# Reading a nanobody interface on a spider DEK domain protein

Our target is a DEK C-terminal domain-containing protein from the spider Trichonephila, possibly just one domain of it. The site is a mostly helical surface that mixes acidic, polar and hydrophobic side chains.

Target sequence: MYKNALKEDLIRVVEELDGTVESSDTVAKLKTKIEKSSTFESDADFVKTLIKNYIDERVSRNERQATLEKQKIELAKLQLAQLEK

Starting nanobody (VHH): DVQLVESGGGLVQPGGSLRLSCAASGRTLSTLNMGWFRQAPGKEREFIGAILKTSGFTYYALSEKGRFTISRDNSKNTLYLQMNSLRPEDTAVYYCAANERVASTKPEAYDYWGQGTLVTVSS

Predicted structure:
């Protein structure tokens, strides 16, 4: 259920489960907080879906950012070409 | 405090569709986890699905996968349940529910409940 999860995904999941995230929390500690939550004990499939949803949202957001960076580079190339004329 | 009012229930033929509405007052929907439940005569309340307050992620009971869709319109402070391919066993009183803390599939986690709207699926 944690395949491809980053620390930021686990932080968001712990917060959604009404858990407390501390600045010193490791990935292992965050996983323990998720697995010890009452929601996980009663609704494990729900928690697994929640983890996947946060991972997928992050991946989608990163893909949008990469596309925007490519567009900025192409715009800068066009602007430089115009200035040479 | 928070008040929830369902509407849109009624009589529908098998295979038909209905959209239920849940108008919220007292709080903005974006501050609440919202869920839909139903209760058929002689049965316990059954979880249908939920929408999470900050993410807007939806989660559905496995038995309802593909037939029902939850959405919200924050500008109208209203939660919706679109029900398609209705069957006689979908006959129940449908409730919307909300809580401020943790999204859940369990009715015990929800602090605020509507009065319900009756859906009857019958030929």
């Amino acid at each position: 259920m944690y395949k491809n999860a980053l620390k930021e995904d686990l932080i968001r999941v712990v917060e959604e489960l009404d858990g407390t995230v501390e600045s010193s929390d490791t990935v292992a500690k965050l996983k323990t907080k998720i697995e010890k939550s009452s929601t996980f004990e009663s609704d494990a499939d729900f928690v697994k879906t929640l983890i996947k949803n946060y991972i997928d949202e992050r991946v989608s957001r990163n893909e949008r950012q990469a596309t925007l960076e490519k567009q900025k580079i192409e715009l800068a190339k066009l602007q430089l070409a115009q200035l040479e004329k | 405090d928070v008040q929830l009012v369902e509407s849109g229930g009624g009589l529908v033929q098998p295979g038909g569709s209905l959209r239920l509405s849940c108008a919220a007052s007292g709080r903005t929907l974006s501050t609440l986890n919202m869920g839909w439940f139903r209760q058929a005569p002689g049965k316990e309340r059954e979880f249908i699905g939920a929408i999470l307050k900050t993410s807007g992620f939806t989660y559905y009971a496995l038995s309802e996968k593909g037939r029902f869709t939850i959405s919200r319109d924050n500008s109208k402070n209203t939660l919706y349940l679109q029900m398609n391919s209705l069957r006689p066993e979908d006959t129940a009183v449908y409730y919307c529910a909300a809580n401020e803390r943790v999204a859940s599939t369990k009715p015990e986690a929800y602090d605020y409940w509507g009065q319900g709207t009756l859906v009857t699926v019958s030929s």

Nothing here is measured: every structure and every effect on binding is a computed prediction. Numbering runs sequentially along each chain, without an antibody scheme. Mutations are always in the binder, and each trial is compared with the parent sequence, the best design up to that point.

## The CDR2 and CDR3 loops

Trial 1. Can you predict the consequence of K106S, in CDR3, for target engagement?

Prediction: probably no change. A long, positive side chain gives way to a small hydroxyl. Neither the starting design nor this variant settles into a reliable pose, so we have no contacts to interpret, and the parent sequence stays.

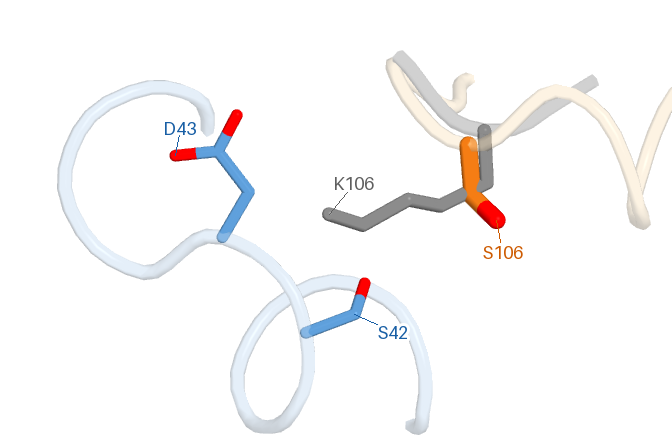
K106S near target S42 and D43, with the old side chain gray, the new one orange and target residues blue, as in all close-ups. Each close-up shows one of several predicted models, with close polar atoms joined by dashes; a bond that most other predictions lack is treated as absent in the text.

Trial 2. What happens to binding if we go with S104N, also in CDR3?

Prediction: nothing really; it is roughly unchanged. An amide offers more ways to hydrogen bond than a hydroxyl, but the binder's placement remains uncertain. We keep serine.

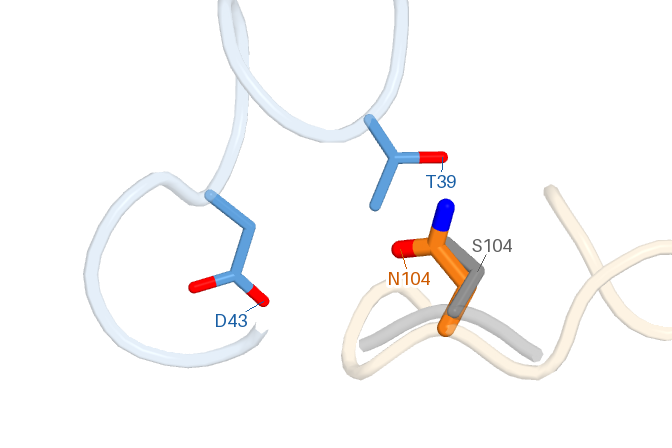
S104N with target T39 and D43.

Trial 3. What's the binding verdict on T54G, in CDR2?

Prediction: unfavorable, with weaker binding. Glycine removes the side chain and frees the backbone. A looser loop could be the cost, though neither version gives a dependable pose to check that against.

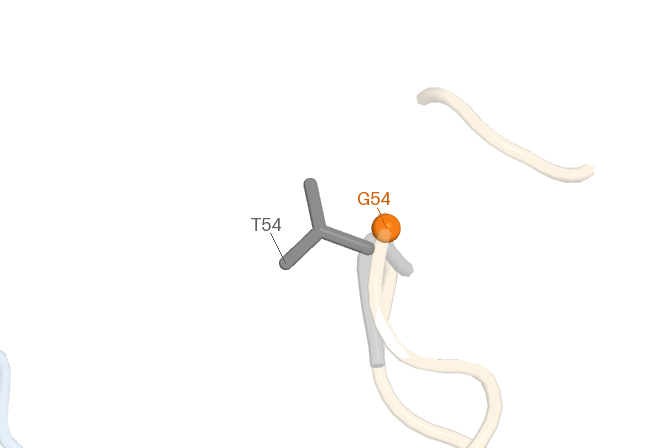
T54G, with the old binder laid onto the new pose and no target residue near enough to draw.

Trial 4. What consequence do you expect from T105N, in CDR3?

Prediction: probably weaker engagement. Asparagine stays polar but gives up threonine's methyl group and its branch next to the backbone. With the complex still unresolved, contacts cannot explain the loss.

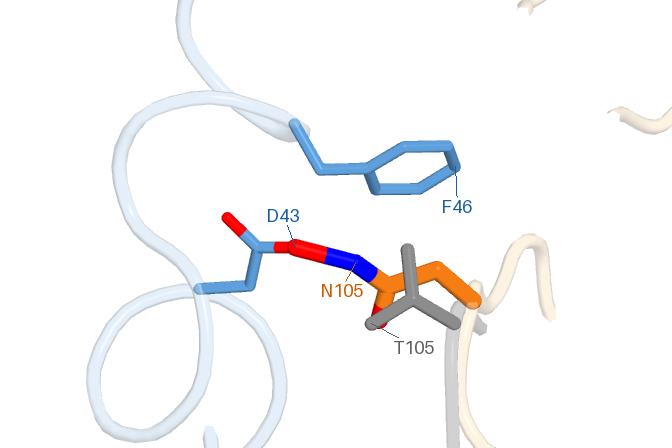
T105N with target D43 and F46.

Trial 5. What happens if we combine F57T in CDR2 with S104R and T105F in CDR3?

Prediction: binding gets weaker. CDR2 loses an aromatic ring, while CDR3 gains bulk and a positive charge. There is again no trustworthy pose, and we cannot divide the blame among the mutations.

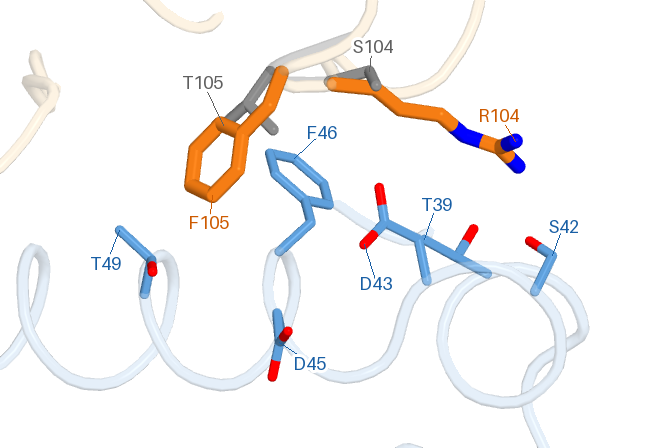
T105F and S104R near target T39, S42, D43 and F46, with the old binder laid onto the new pose.

Trial 6. What's the verdict on T58I in CDR2, together with V102A and T105S in CDR3?

Prediction: indifferent, with no real change in binding. This variant can be placed on the target, however. Binder I58 grazes target N53, binder A102 rests against target L17, and binder S105 hydrogen bonds to target D43 while touching F46. A pose we can describe is not necessarily a better design, and the start remains the parent sequence.

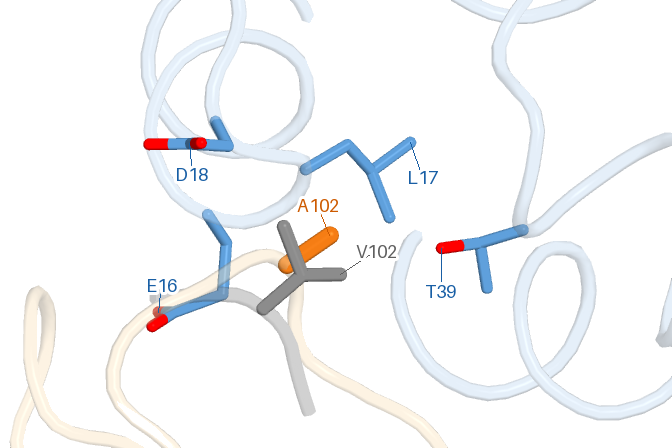
V102A among target E16, L17, D18 and T39.

## CDR2 and the helix bearing target F46

Trial 7. Can you predict the consequence of S55M and F57W in CDR2, plus S104N in CDR3?

Prediction: probably much stronger engagement. Where the parent sequence has no settled placement, binder W57 now lies against target L50, N53, Y54 and E57. Binder M55 also meets target E57, and binder N104 touches target T39.

Tryptophan's broad ring can cover neighbouring turns of a helix, and methionine's flexible chain can lie along the carbons of a glutamate. That added packing plausibly anchors CDR2. S104N does little alone in trial 2, but it may contribute in this company. All three mutations go forward into the new parent sequence.

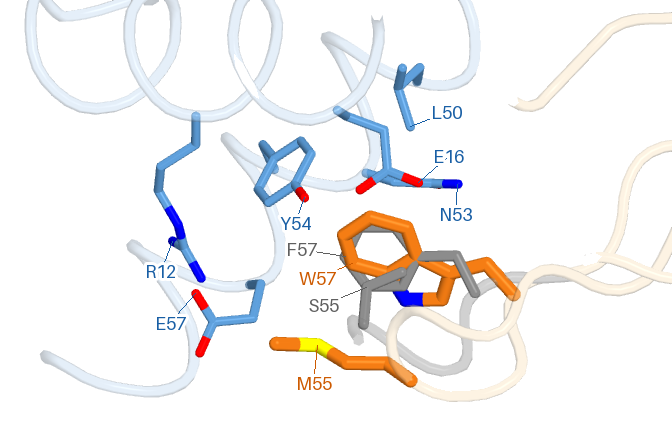
F57W and S55M with target R12, E16, L50, N53, Y54 and E57.

Trial 8. What happens to binding with T54N, M55H and Y59F, all in CDR2?

Prediction: it gets weaker. Binder N54 keeps threonine's hydrogen bond to target E16 and adds packing there, while binder H55 reaches target Y54 as well as E57. Binder Y59 hydrogen bonds to target D43 and the backbone of F46, and lies against D43, D45, F46 and T49. Phenylalanine, lacking the hydroxyl, loses those bonds and sits against target F46, T49 and L50.

Elsewhere, binder N104 and T105 gain hydrogen bonds to target S38 and S42 respectively, and binder L52 leaves target F46. The missing hydroxyl is a reasonable suspect, but this trial does not isolate it. We keep none of these mutations.

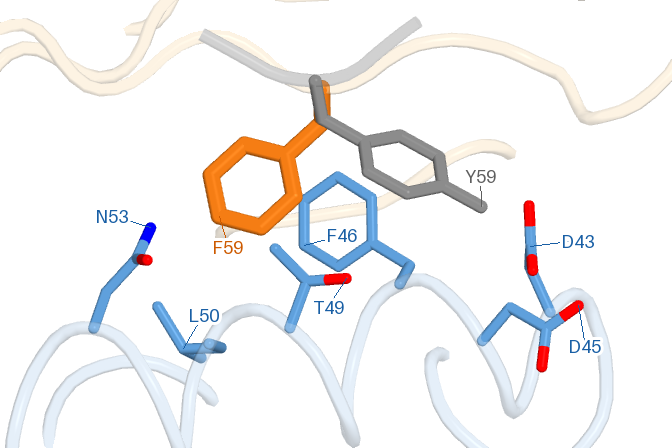
Y59F with target D43, D45, F46, T49, L50 and N53.

Trial 9. What's the verdict on L52D in CDR2, with N104Q and T105L in CDR3?

Prediction: strongly unfavorable, with much weaker binding. In the parent sequence, binder L52 and T105 both touch target F46, with T105 also against target D43 and binder N104 against target T39. The variant has no reliable pose. A carboxylate beside a phenyl ring, on an already acidic surface, looks costly, though the larger CDR3 side chains may also interfere.

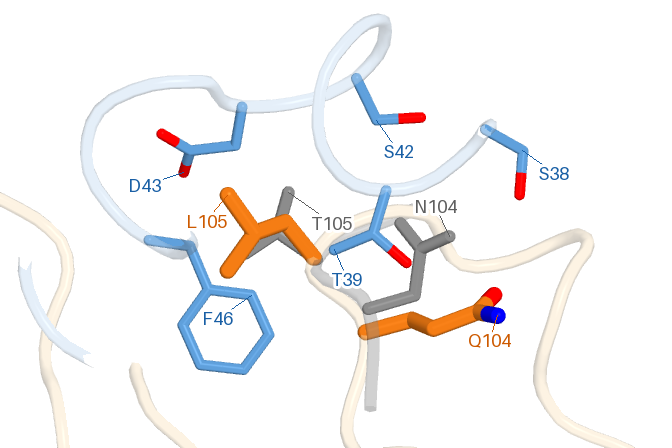
N104Q and T105L laid onto the earlier design's pose, near target S38, T39, S42, D43 and F46.

Trial 10. How do you expect engagement to respond to W57L and Y59S in CDR2, with T105L in CDR3?

Prediction: probably far weaker engagement. The rings that cover the target helix from D45 to E57 are replaced by smaller groups, and the binder's placement becomes uncertain. Lost aromatic surface is a likely cause, but leucine at binder position 105 could share responsibility.

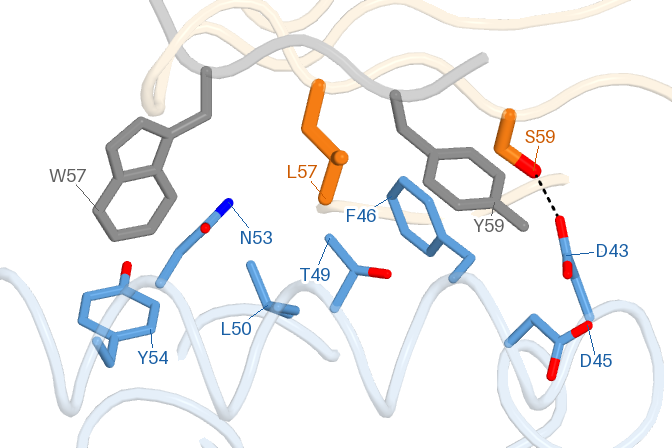
W57L and Y59S with target D43, F46, T49, L50, N53 and Y54.

Trial 11. What happens if we go with W57T in CDR2, and A103G and K106H in CDR3?

Prediction: binding gets much weaker. Before the change, binder A103 touches target F46 and hydrogen bonds through its backbone to target T39, while binder K106 leans on target S42. Afterwards, no convincing pose remains. Threonine cannot cover what tryptophan covers, and glycine may loosen CDR3, but we cannot separate the three effects.

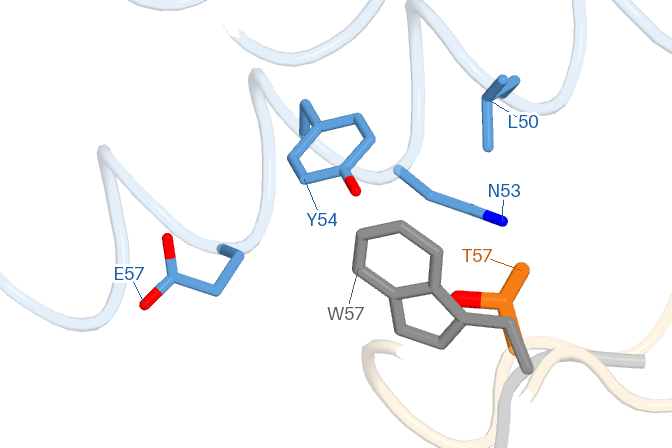
W57T with target L50, N53, Y54 and E57.

Trial 12. What's the binding verdict on M55S alone, in CDR2?

Prediction: very unfavorable, with far weaker binding. Binder M55 rests only against target E57, yet restoring the starting serine leaves the whole pose in doubt. Serine is presumably too short and polar to supply that packing. This also tells us that the other mutations of trial 7 are not enough without methionine.

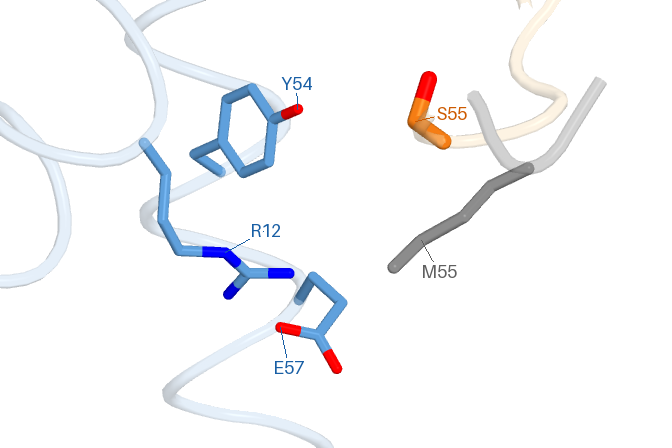
M55S with target R12, Y54 and E57.

## The surface from target D43 to Y54

Trial 13. Can you predict the consequence of T105I, in CDR3?

Prediction: probably weaker engagement. Isoleucine keeps threonine's branching and its contacts with target D43 and F46, but binder V102 loses touch with target L17. The larger, nonpolar side chain may shift the loop, so the cost could lie a few residues from the mutation.

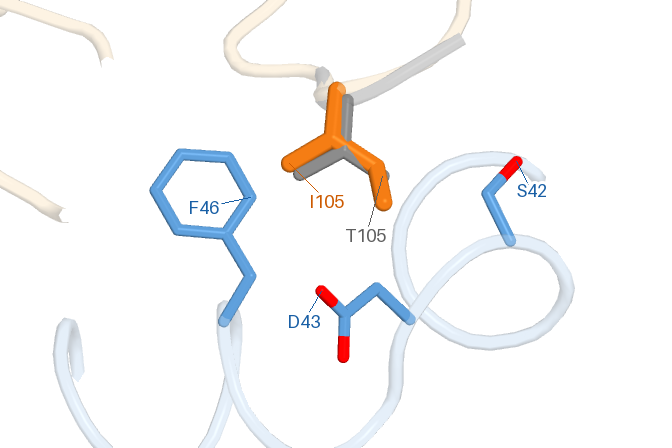
T105I with target S42, D43 and F46.

Trial 14. What happens to binding with Y59V, in CDR2?

Prediction: it gets far weaker. The binder can no longer be placed with confidence. Valine has neither the ring that lies against target F46 and T49 nor a hydroxyl to offer target D43. Hydrophobic character alone apparently cannot replace tyrosine's reach and hydrogen bonding.

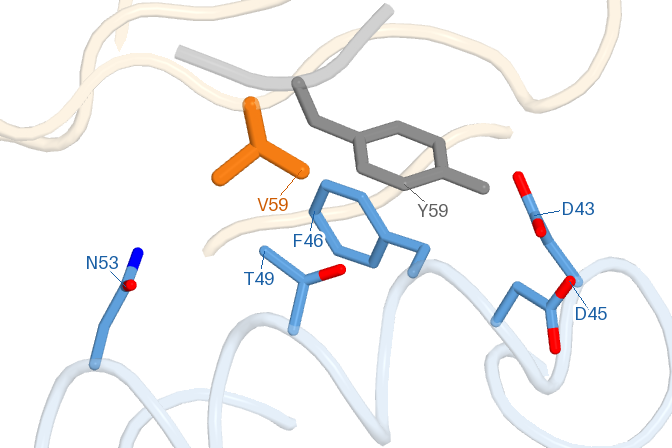
Y59V with target D43, D45, F46, T49 and N53.

Trial 15. What's the verdict on W57N, in CDR2?

Prediction: strongly unfavorable, with much weaker binding. Here the tryptophan is changed by itself, and the defined pose disappears. A small, polar amide probably cannot replace a broad ring spread over target L50, N53, Y54 and E57.

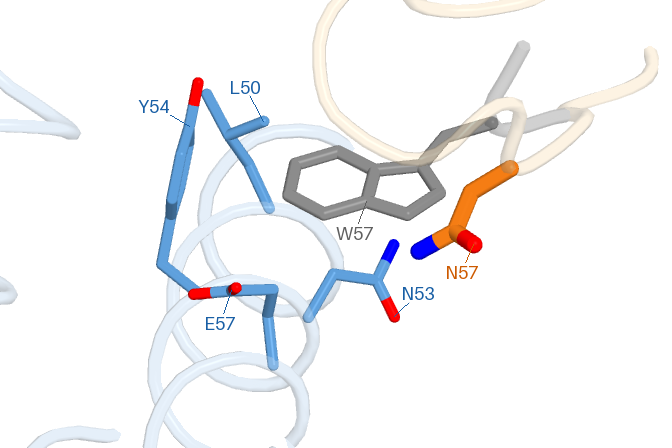
W57N with target L50, N53, Y54 and E57.

Trial 16. What consequence do you expect from W57K, at the same position?

Prediction: probably far weaker engagement. Lysine could in principle pair with target E57, but no dependable complex emerges. Together with asparagine's result, this suggests that the patch rewards a wide, flat surface more than polarity or complementary charge.

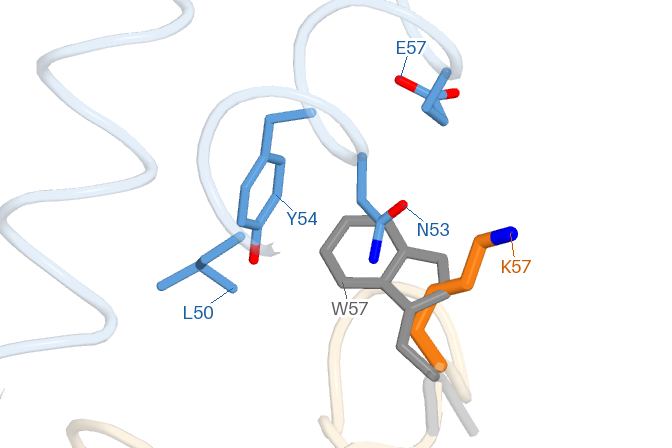
W57K with target L50, N53, Y54 and E57.

Trial 17. What happens if we go with T105H, in CDR3?

Prediction: binding gets much weaker. Threonine fits against target D43 and F46, whereas histidine leaves the binder without a clear placement. Its ring may be too bulky, which would fit the milder loss with isoleucine. The parent sequence is still the one from trial 7.

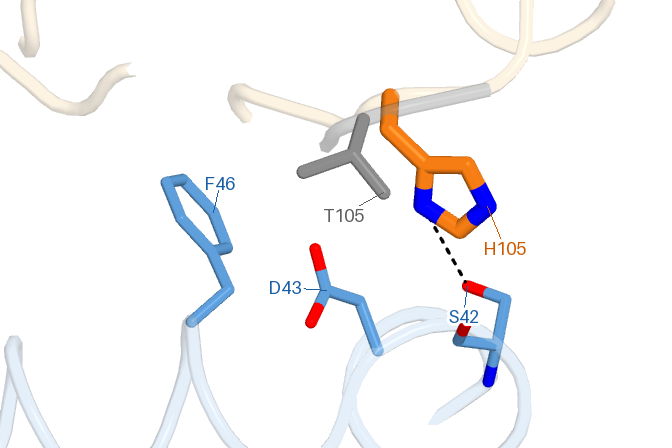
T105H with target S42, D43 and F46.

## CDR3 beside target E16, L17 and D18

Trial 18. What's the binding verdict on V102A alone, in CDR3?

Prediction: favorable, with stronger binding. Valine touches target L17 and D18; alanine stays against L17 and forms a hydrogen bond from its backbone to D18. Binder A50 now meets target F46, binder N104 hydrogen bonds to target S38, and the backbone of binder T105 bonds to target S42. Binder R101, however, loses its salt bridge with target D18.

The smaller side chain may let the loop settle in a way that outweighs that loss. Trial 6 includes the same mutation without a gain, but with other companions and another parent sequence. This time we carry it forward.

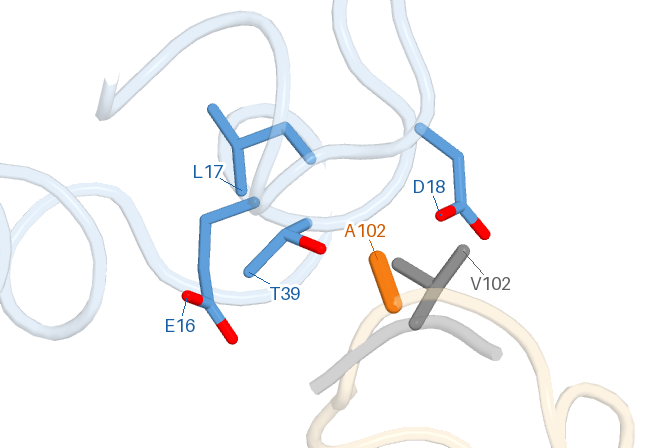
V102A with target E16, L17, D18 and T39.

Trial 19. Can you predict the consequence of A103P, next door in CDR3?

Prediction: probably stronger engagement. Proline retains alanine's backbone hydrogen bond to target T39 and its contact with F46, and also reaches target E16. Binder T105 gains packing against target F46 while giving up backbone-mediated hydrogen bonds with S42. Proline's ring adds nonpolar surface and restricts the backbone, which may hold CDR3 in a suitable shape. We keep it.

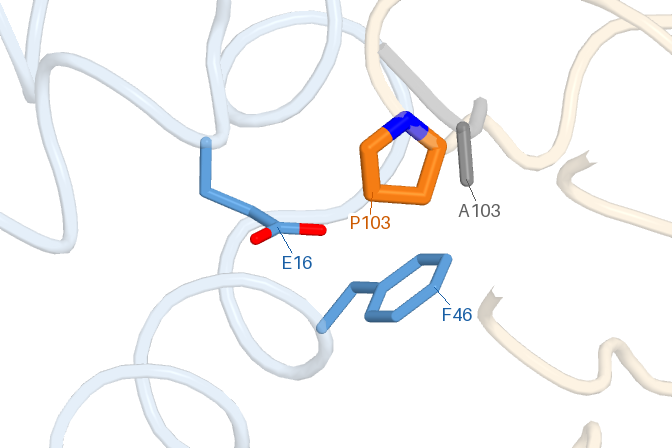
A103P with target E16 and F46.

## The interface as a whole

The best design overall carries S55M, F57W, V102A, A103P and S104N. It is predicted to bind far better than the start, with a confidently modelled interface.

Final sequence: DVQLVESGGGLVQPGGSLRLSCAASGRTLSTLNMGWFRQAPGKEREFIGAILKTMGWTYYALSEKGRFTISRDNSKNTLYLQMNSLRPEDTAVYYCAANERAPNTKPEAYDYWGQGTLVTVSS

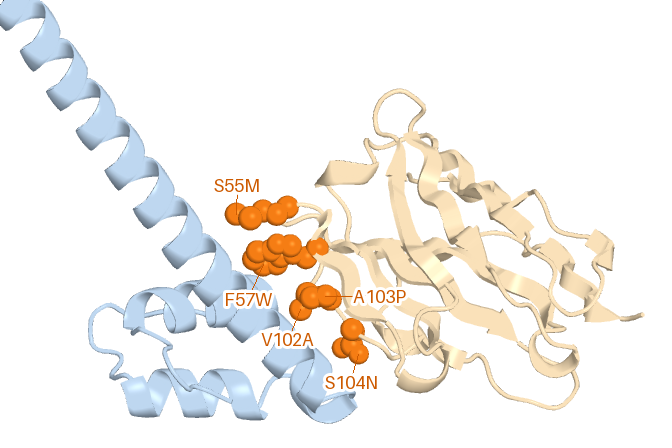
The whole final complex, with the target pale blue, the binder pale orange and side chains that differ from the start as orange spheres.

So what does this target want? In CDR2, the predictions favor large side chains laid along its helix: tryptophan at binder position 57 over target L50, N53 and Y54, methionine at 55 against target E57, and tyrosine at 59, packing around target F46 and hydrogen bonding to D43. Binder A50 and L52 add nonpolar contact with target F46, and binder T54 hydrogen bonds to target E16.

In CDR3, they favor compact residues: alanine at 102 beside target L17 and D18, proline at 103 against target E16 and F46, and threonine at 105 against target D43 and F46. Binder N104 hydrogen bonds to target S38 and S42, and binder K106 touches S42, though their separate value is not established.

The predictions argue against smaller or nonaromatic residues at binder positions 57 and 59, serine at 55, and extra bulk at 105. More tentatively, since these mutations appear only in combinations, they also argue against removing the hydroxyl of binder Y59 or placing an acid at binder position 52, beside target F46.